Fitting a nanobody to a helical site on a DUF222 protein

The site on this target, a DUF222 domain-containing protein from Mycobacterium sp. URHB0044, mixes two kinds of chemistry. Its helices display small nonpolar side chains among charged arginines and glutamate. A binder has to cover the oily surface without cutting those charges off from water or a suitable partner.

The target sequence: MFDGSECELIEVMGEATRDESTATAQRLLAVGRLYARRAVELAQWNTWRTDVTAEVAAEVSAAQNVSHARAVGQINYGRTLCERLPMVATVFLRGTIDFRMVSTIIA

The starting nanobody: QVQLQESGGGLVQAGGSLRLSCAASGQTRGISIMGWFRQAPGKEREFVALIYVVSGLTYYADSVQGRFTISRDNAETTVYLQMNSLKPEDTAVYYCAAFLLSPDDWGRINFYWGQGTQVTVSS

Predicted complex (target, then binder):
């Protein structure tokens, strides 16, 4: 027989799961936006050989305390969501799909 | 080969409005982002606004947030910059830019510039 505290725990788990997905979406979209901002800022120098990925990966690595490889992975997801998958990004921001689903869609 | 042609610049009183247009022609498939930059006399070229061609997401420089709106024509690769509440500090040559960002080529950026259109805001 469940009591009211068990129902509260189930509700907390559901809400926390959605909040985690929303926060992940916000983080990855921010990385994608940073990439675009750095790309357009570097274009003011009219250069053809700009390594924007390396620059943004260093910034992401420093801000999040993650490896370079993980930072590059986030850039890939963030760019894909911002540039090509606006409906997936919207659903992800609502927290109704998790990162595992998003990674499968992008793969 | 992408060609960009700006139009809509001119002289306007402070507080007024202008709408800039940028038409892209040539091999426009693959353009990921279009945007606007400006360069005032004696200053470096600065970012103004961008729009993602597919998603429609937009971003603005802090100095123009709330006053300028970037948009695109659904039919073609034409972007607009609606400039409201203009200030003398907005006086510059405005350049359109188009960015081709490859999904598989994270380090390379191909971009093209327009010739620029003069915007002068008098007090």
């Amino acid at each position: 027989m469940f009591d009211g505290s068990e129902c509260e725990l189930i509700e907390v788990m559901g809400e926390a799961t959605r909040d985690e997905s929303t926060a992940t979406a916000q983080r990855l979209l921010a990385v994608g936006r940073l990439y675009a901002r750095r790309a357009v800022e570097l274009a003011q120098w009219n250069t053809w050989r700009t390594d924007v990925t390396a620059e943004v990966a260093a910034e992401v690595s420093a801000a999040q305390n993650v490896s370079h490889a993980r930072a590059v992975g986030q850039i890939n997801y963030g760019r894909t969501l911002c540039e090509r998958l606006p409906m997936v990004a919207t659903v992800f921001l609502r927290g109704t799909i998790d990162f595992r689903m998003v990674s499968t869609i992008i793969a | 080969q992408v060609q960009l042609q700006e139009s809509g610049g001119g002289l306007v009183q402070a507080g007024g409005s202008l709408r800039l247009s940028c038409a892209a022609s040539g091999q426009t498939r693959g353009i990921s982002i279009m945007g606007w930059f400006r360069q005032a006399p004696g200053k470096e070229r600065e970012f103004v606004a961008l729009i993602y061609v597919v998603s429609g997401l937009t971003y603005y420089a802090d100095s123009v947030q709330g006053r300028f709106t970037i948009s695109r024509d659904n039919a073609e690769t034409t972007v607009y910059l609606q400039m409201n509440s203009l200030k003398p500090e907005d006086t510059a040559v405005y350049y359109c830019a188009a960015f081709l960002l490859s999904p598989d080529d994270w380090g390379r950026i191909n971009f093209y510039w327009g010739q620029g259109t003069q915007v002068t805001v008098s007090s």

Every structure and outcome here comes from computation, with no affinity measured. Residues are numbered sequentially along each chain, not by an antibody scheme. Each mutation is made in the working design, the best nanobody so far.

Phe99, in the binder's CDR3 loop, rests against target Val40 and Ala43. I need a binder at least as good as the starting design. Does Phe99Tyr clear that bar?

Prediction: No, it falls short, and no reliable binding arrangement emerges. Tyrosine adds only a hydroxyl, which may be costly to bury beside these nonpolar residues. Phe99 stays.

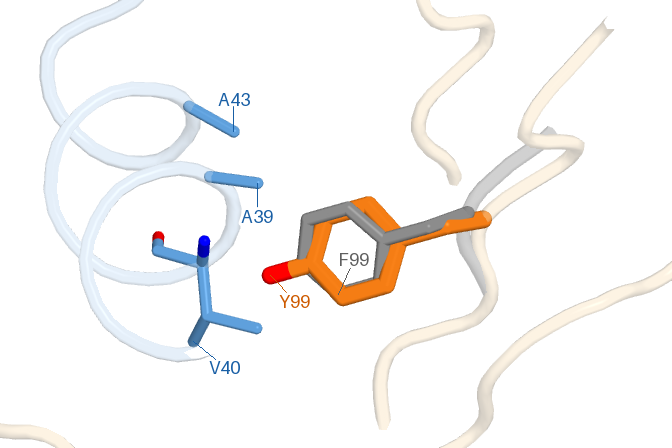
Phe99Tyr, with the old side chain in gray, the new one in orange and target Ala39, Val40 and Ala43 in blue. Dashes in these pictures mark polar contacts in a single prediction; the text goes by what most predictions agree on, which may be fewer bonds.

Further along CDR3, Phe111 lies against target Ala43 and Asn46. Is the Phe111Leu design a stronger binder?

Prediction: No, it is expected to be weaker, and its placement on the target is uncertain. Leucine is still hydrophobic, but probably lacks the reach and broad face of the ring.

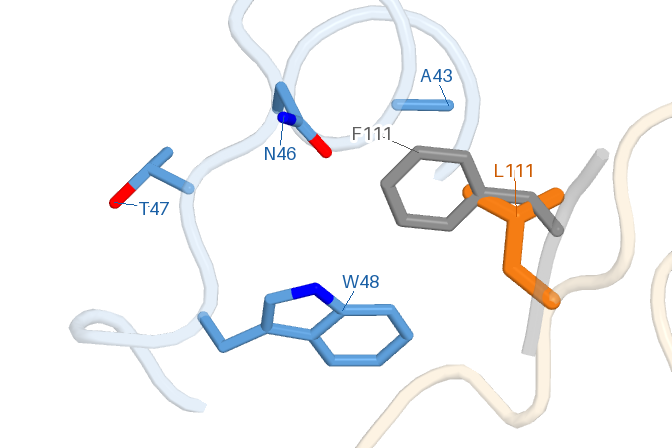
Phe111Leu beside target Ala43, Asn46, Thr47 and Trp48.

Ser55 in CDR2 hydrogen-bonds to the backbone of target Cys82 and touches target Pro86. Which direction does binding move with Ser55Asp?

Prediction: Downward, with no well-defined complex. Serine can donate a hydrogen bond and charged aspartate cannot, so the new side chain may face a backbone oxygen that it can only repel.

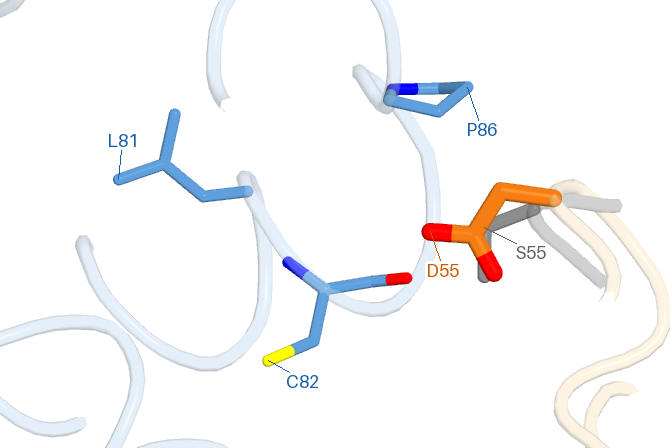
Ser55Asp laid onto the earlier design's pose, with target Leu81, Cys82 and Pro86.

Leu101 in CDR3 only grazes target Tyr35, Arg79 and Glu83. Does Leu101Phe at least match the working design?

Prediction: Yes, and surpasses it. The ring packs against all three and against target Ala39, apparently filling space that leucine leaves open. Elsewhere, binder Glu44, Phe99 and Phe111 gain contacts with target Trp45, Ala39 and Trp48 respectively, while binder Tyr59 leaves target Arg33. Leu101Phe joins the working design.

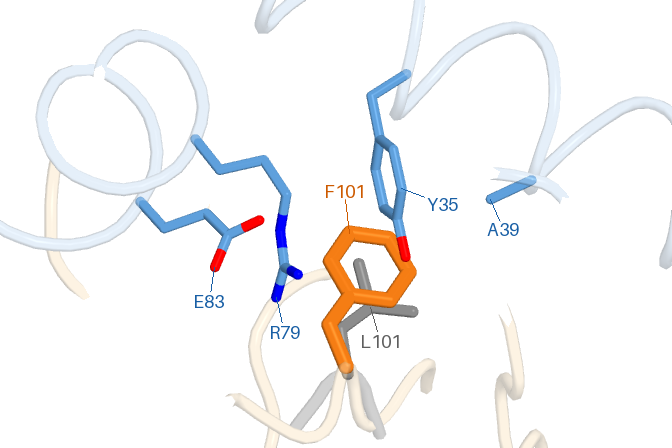
Leu101Phe among target Tyr35, Ala39, Arg79 and Glu83.

Ile109 in CDR3 sits against target Ala39 and Val52. Does Ile109Tyr make a stronger binder?

Prediction: No, a far weaker one is expected, and it has no dependable fit to the target. This small nonpolar patch probably has trouble accommodating a long, rigid ring with a polar tip.

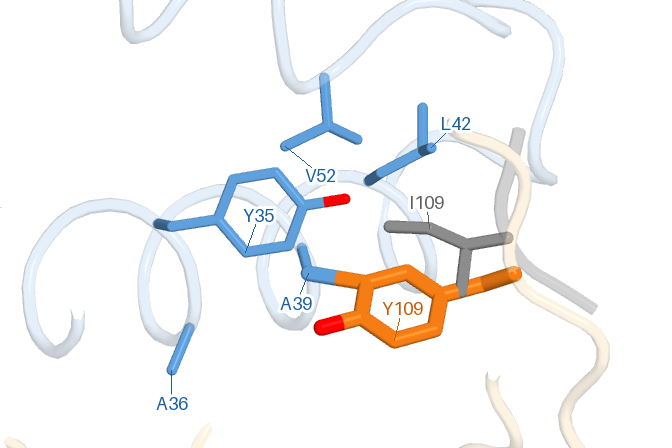
Ile109Tyr with target Tyr35, Ala36, Ala39, Leu42 and Val52.

Ser32 in CDR1 makes only glancing contact with target Glu83. Which way does binding move with Ser32Asn?

Prediction: Nowhere; it stays about flat. Asparagine forms a hydrogen bond to target Glu83, but that bond may do little more than replace those both groups make with water. The working design keeps Ser32.

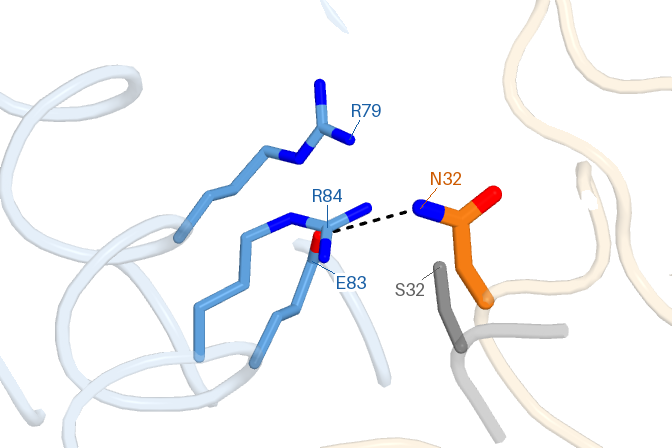
Ser32Asn near target Arg79, Glu83 and Arg84.

Gly107 in CDR3 brushes the target stretch from Thr50 to Thr53. Is Gly107Ser at least as good as the working design?

Prediction: No, it falls far short, and the nanobody cannot be placed with confidence. Glycine allows close approach and unusual backbone angles, so even a small side chain may crowd the target or distort the loop.

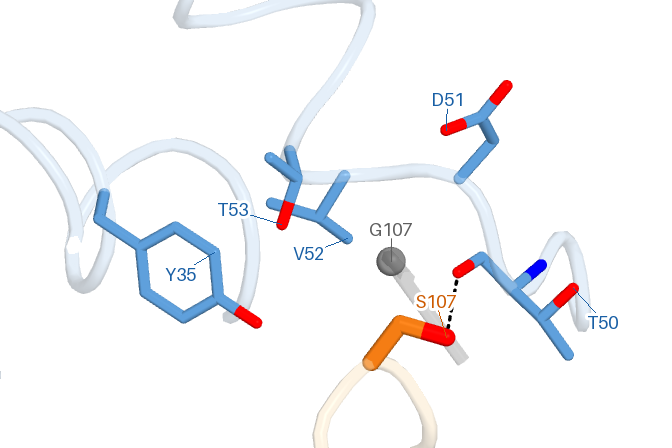
Gly107Ser alongside target Tyr35, Thr50, Asp51, Val52 and Thr53.

Tyr59 in CDR2 now hydrogen-bonds to target Arg37. Is the Tyr59Arg design a stronger binder?

Prediction: No, it is modelled as much weaker, with no settled position on the target. A likely cause is that a neutral partner for the target's arginine gives way to a repelling positive charge.

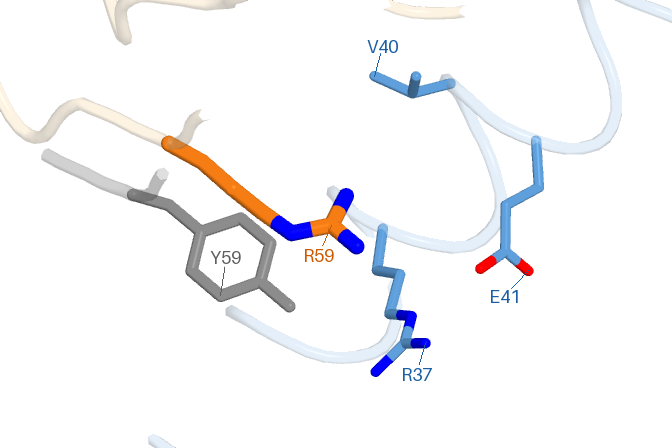
Tyr59Arg with target Arg37, Val40 and Glu41.

Binder Phe99 currently touches target Ala39, Val40 and Ala43. Which direction does binding move with Phe99Trp?

Prediction: Upward. Tryptophan keeps target Ala39 and Val40, gives up Ala43, and the nanobody shifts. Binder Ser32 and Ile33 now pack against target Glu83, with Ser32 also hydrogen-bonding to it. Binder Arg45 loses a backbone hydrogen bond to target Gln44, and target Cys82 loses its hydrogen bond with binder Ser55 and its contact with binder Leu57. The larger ring may help by reseating the interface, though the contacts alone do not settle this. Phe99Trp is carried forward.

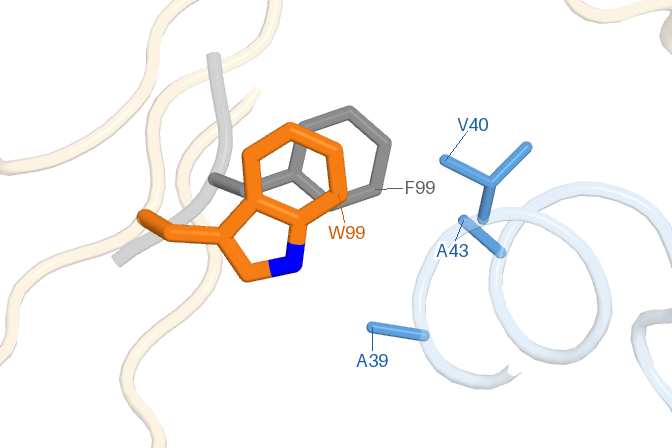
Phe99Trp beside target Ala39, Val40 and Ala43.

Binder Ile109 now lies against target Tyr35 and Val52. Does Ile109Met hold the level of the new working design?

Prediction: No, it falls well below, leaving the bound arrangement in doubt. With tyrosine also disfavored, the position seems to need isoleucine's compact, branched shape as well as its hydrophobicity.

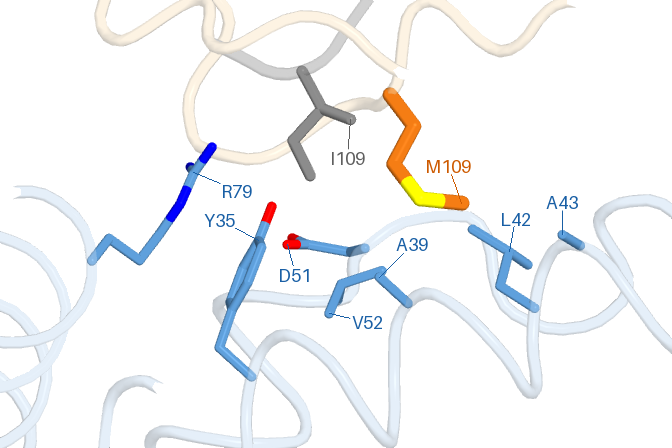
Ile109Met amid target residues including Tyr35, Ala39, Leu42 and Val52.

Binder Ser32 touches target Glu83 and hydrogen-bonds to it. Does Ser32Lys give a stronger binder?

Prediction: No, computed binding is far weaker, and no convincing complex forms. Lysine could pair with the glutamate, but target Arg79 and Arg84 lie nearby, and their repulsion may outweigh that attraction.

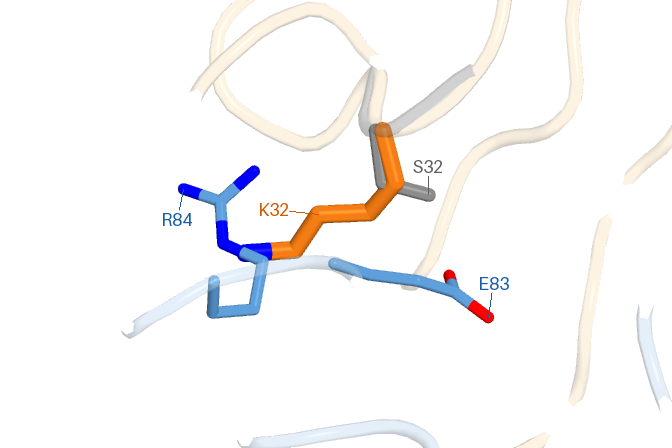
Ser32Lys laid onto the earlier design's pose, with target Glu83 and Arg84.

Pro103 in CDR3 rests on target Thr80 and Arg84. Where does binding go with Pro103Trp?

Prediction: Steeply downward, with no trustworthy geometry to inspect. Proline is compact and restrains the backbone, so tryptophan may both loosen the loop and collide with the target helix.

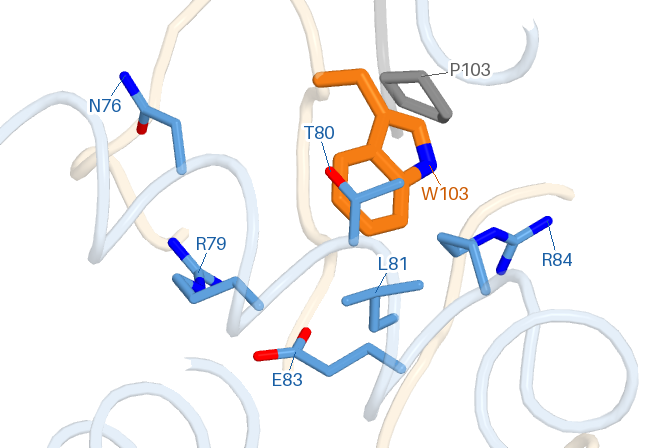
Pro103Trp laid onto the earlier design's pose, near target residues including Arg79, Thr80 and Arg84.

Ile33 in CDR1 packs against target Glu83. Does Ile33Phe clear the bar set by the working design?

Prediction: Yes, and by a wide margin. Phenylalanine keeps that contact and extends to target Tyr35, Ala36 and Ala39. Binder Leu57 and Tyr59 gain packing with target Arg33 and Arg37 respectively, and binder Leu100 gains a backbone hydrogen bond to target Arg79. Packing is lost between binder Phe47 and target Gln44, and between binder Trp106 and target Asn76. The ring probably helps by covering the small alanines and bridging the site's two helical stretches. Ile33Phe enters the working design.

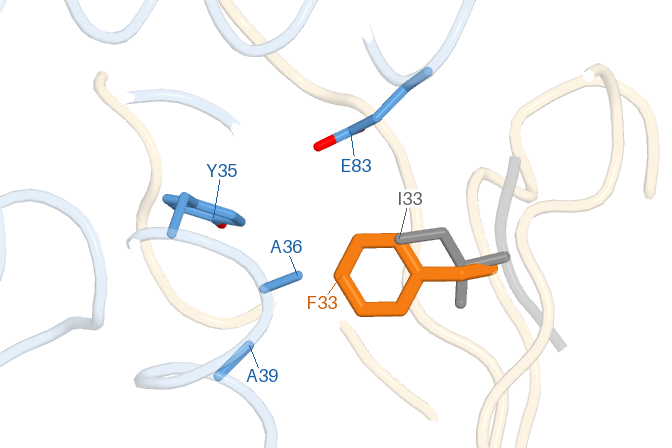
Ile33Phe with target Tyr35, Ala36, Ala39 and Glu83.

Binder Ser32 still holds its hydrogen bond to target Glu83. Is the Ser32Arg design a stronger binder?

Prediction: No, it is expected to be weaker. Arginine makes a salt bridge with target Glu83 but comes close to target Arg79 and Arg84, and several contacts elsewhere are exchanged. As with lysine, the neighboring positive charges appear to cost more than the pairing earns.

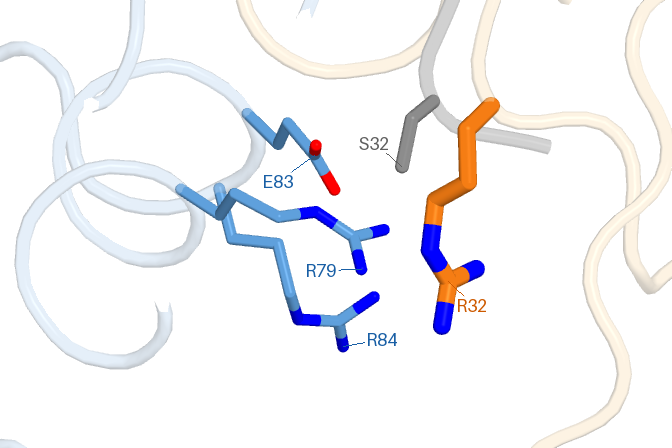
Ser32Arg near target Arg79, Glu83 and Arg84.

Binder Phe33 spans target Tyr35, Ala36, Ala39 and Glu83. Which direction does binding move with Phe33Ala?

Prediction: Sharply downward, and the nanobody no longer has a clear seat. A methyl group cannot cover the same ground, which supports the idea that the ring anchors the interface. Phe33 stays.

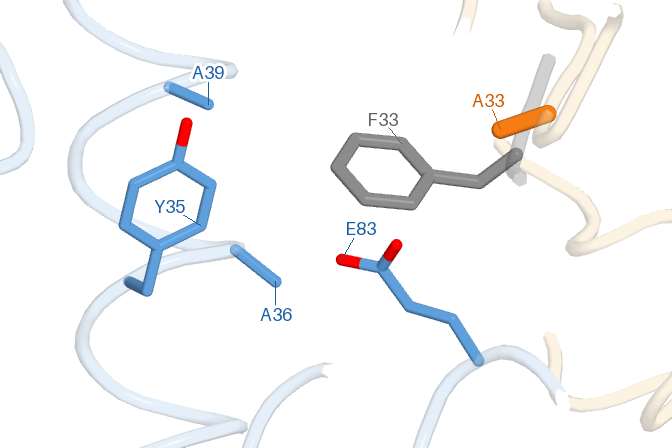
Phe33Ala with target Tyr35, Ala36, Ala39 and Glu83.

Tyr52 in CDR2 lies against target Cys82 and Glu83. Does Tyr52Leu measure up to the working design?

Prediction: No, it falls far short. Leucine scarcely reaches target Cys82, and binder Phe33, Leu57 and Tyr59 lose their respective contacts with target Tyr35, Arg33 and Arg37. The tyrosine seems to support its neighbors' packing as well as supplying its own.

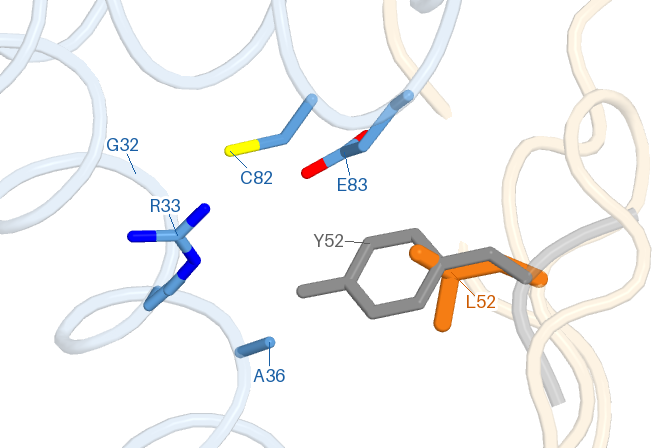
Tyr52Leu among target Gly32, Arg33, Ala36, Cys82 and Glu83.

The best design overall is Ile33Phe/Phe99Trp/Leu101Phe. It is predicted to bind far better than the starting nanobody, and its interface is modelled with confidence.

Its sequence: QVQLQESGGGLVQAGGSLRLSCAASGQTRGISFMGWFRQAPGKEREFVALIYVVSGLTYYADSVQGRFTISRDNAETTVYLQMNSLKPEDTAVYYCAAWLFSPDDWGRINFYWGQGTQVTVSS

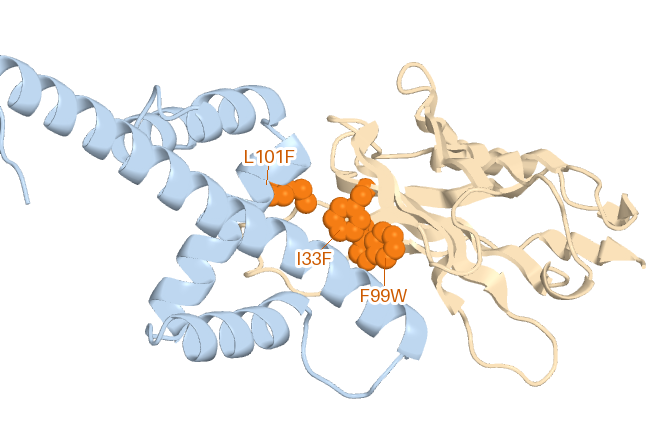
The whole final complex, with the target in pale blue, the binder in pale orange and the side chains that differ from the start as orange spheres.

What does this target want from a binder? The predictions favor a core of aromatic side chains laid across its helices. Binder Phe33 links the target's Tyr35, Ala36 and Ala39 to its Glu83, and binder Trp99 covers target Ala39 and Val40. In the final complex, binder Phe101 lies along target Arg79, Thr80, Glu83 and Arg84, probably using the carbon portions of those polar side chains. The binder's original rings at Tyr52, Tyr59 and Phe111 are each preferred to the replacement tried. Its framework residues Phe37, Phe47 and Trp113 add contacts around target Val40, Ala43 and Gln44, though no mutation tests them.

Around that core, the predictions favor a small, neutral hydrogen-bonding residue at binder position 32 and serine at 55, with Pro103, Gly107 and Ile109 left in place in CDR3. They argue against positive charge at binder positions 32 and 59, negative charge at 55, a tyrosine hydroxyl at 99, and smaller aliphatic side chains in place of the rings at 33, 52, 101 and 111.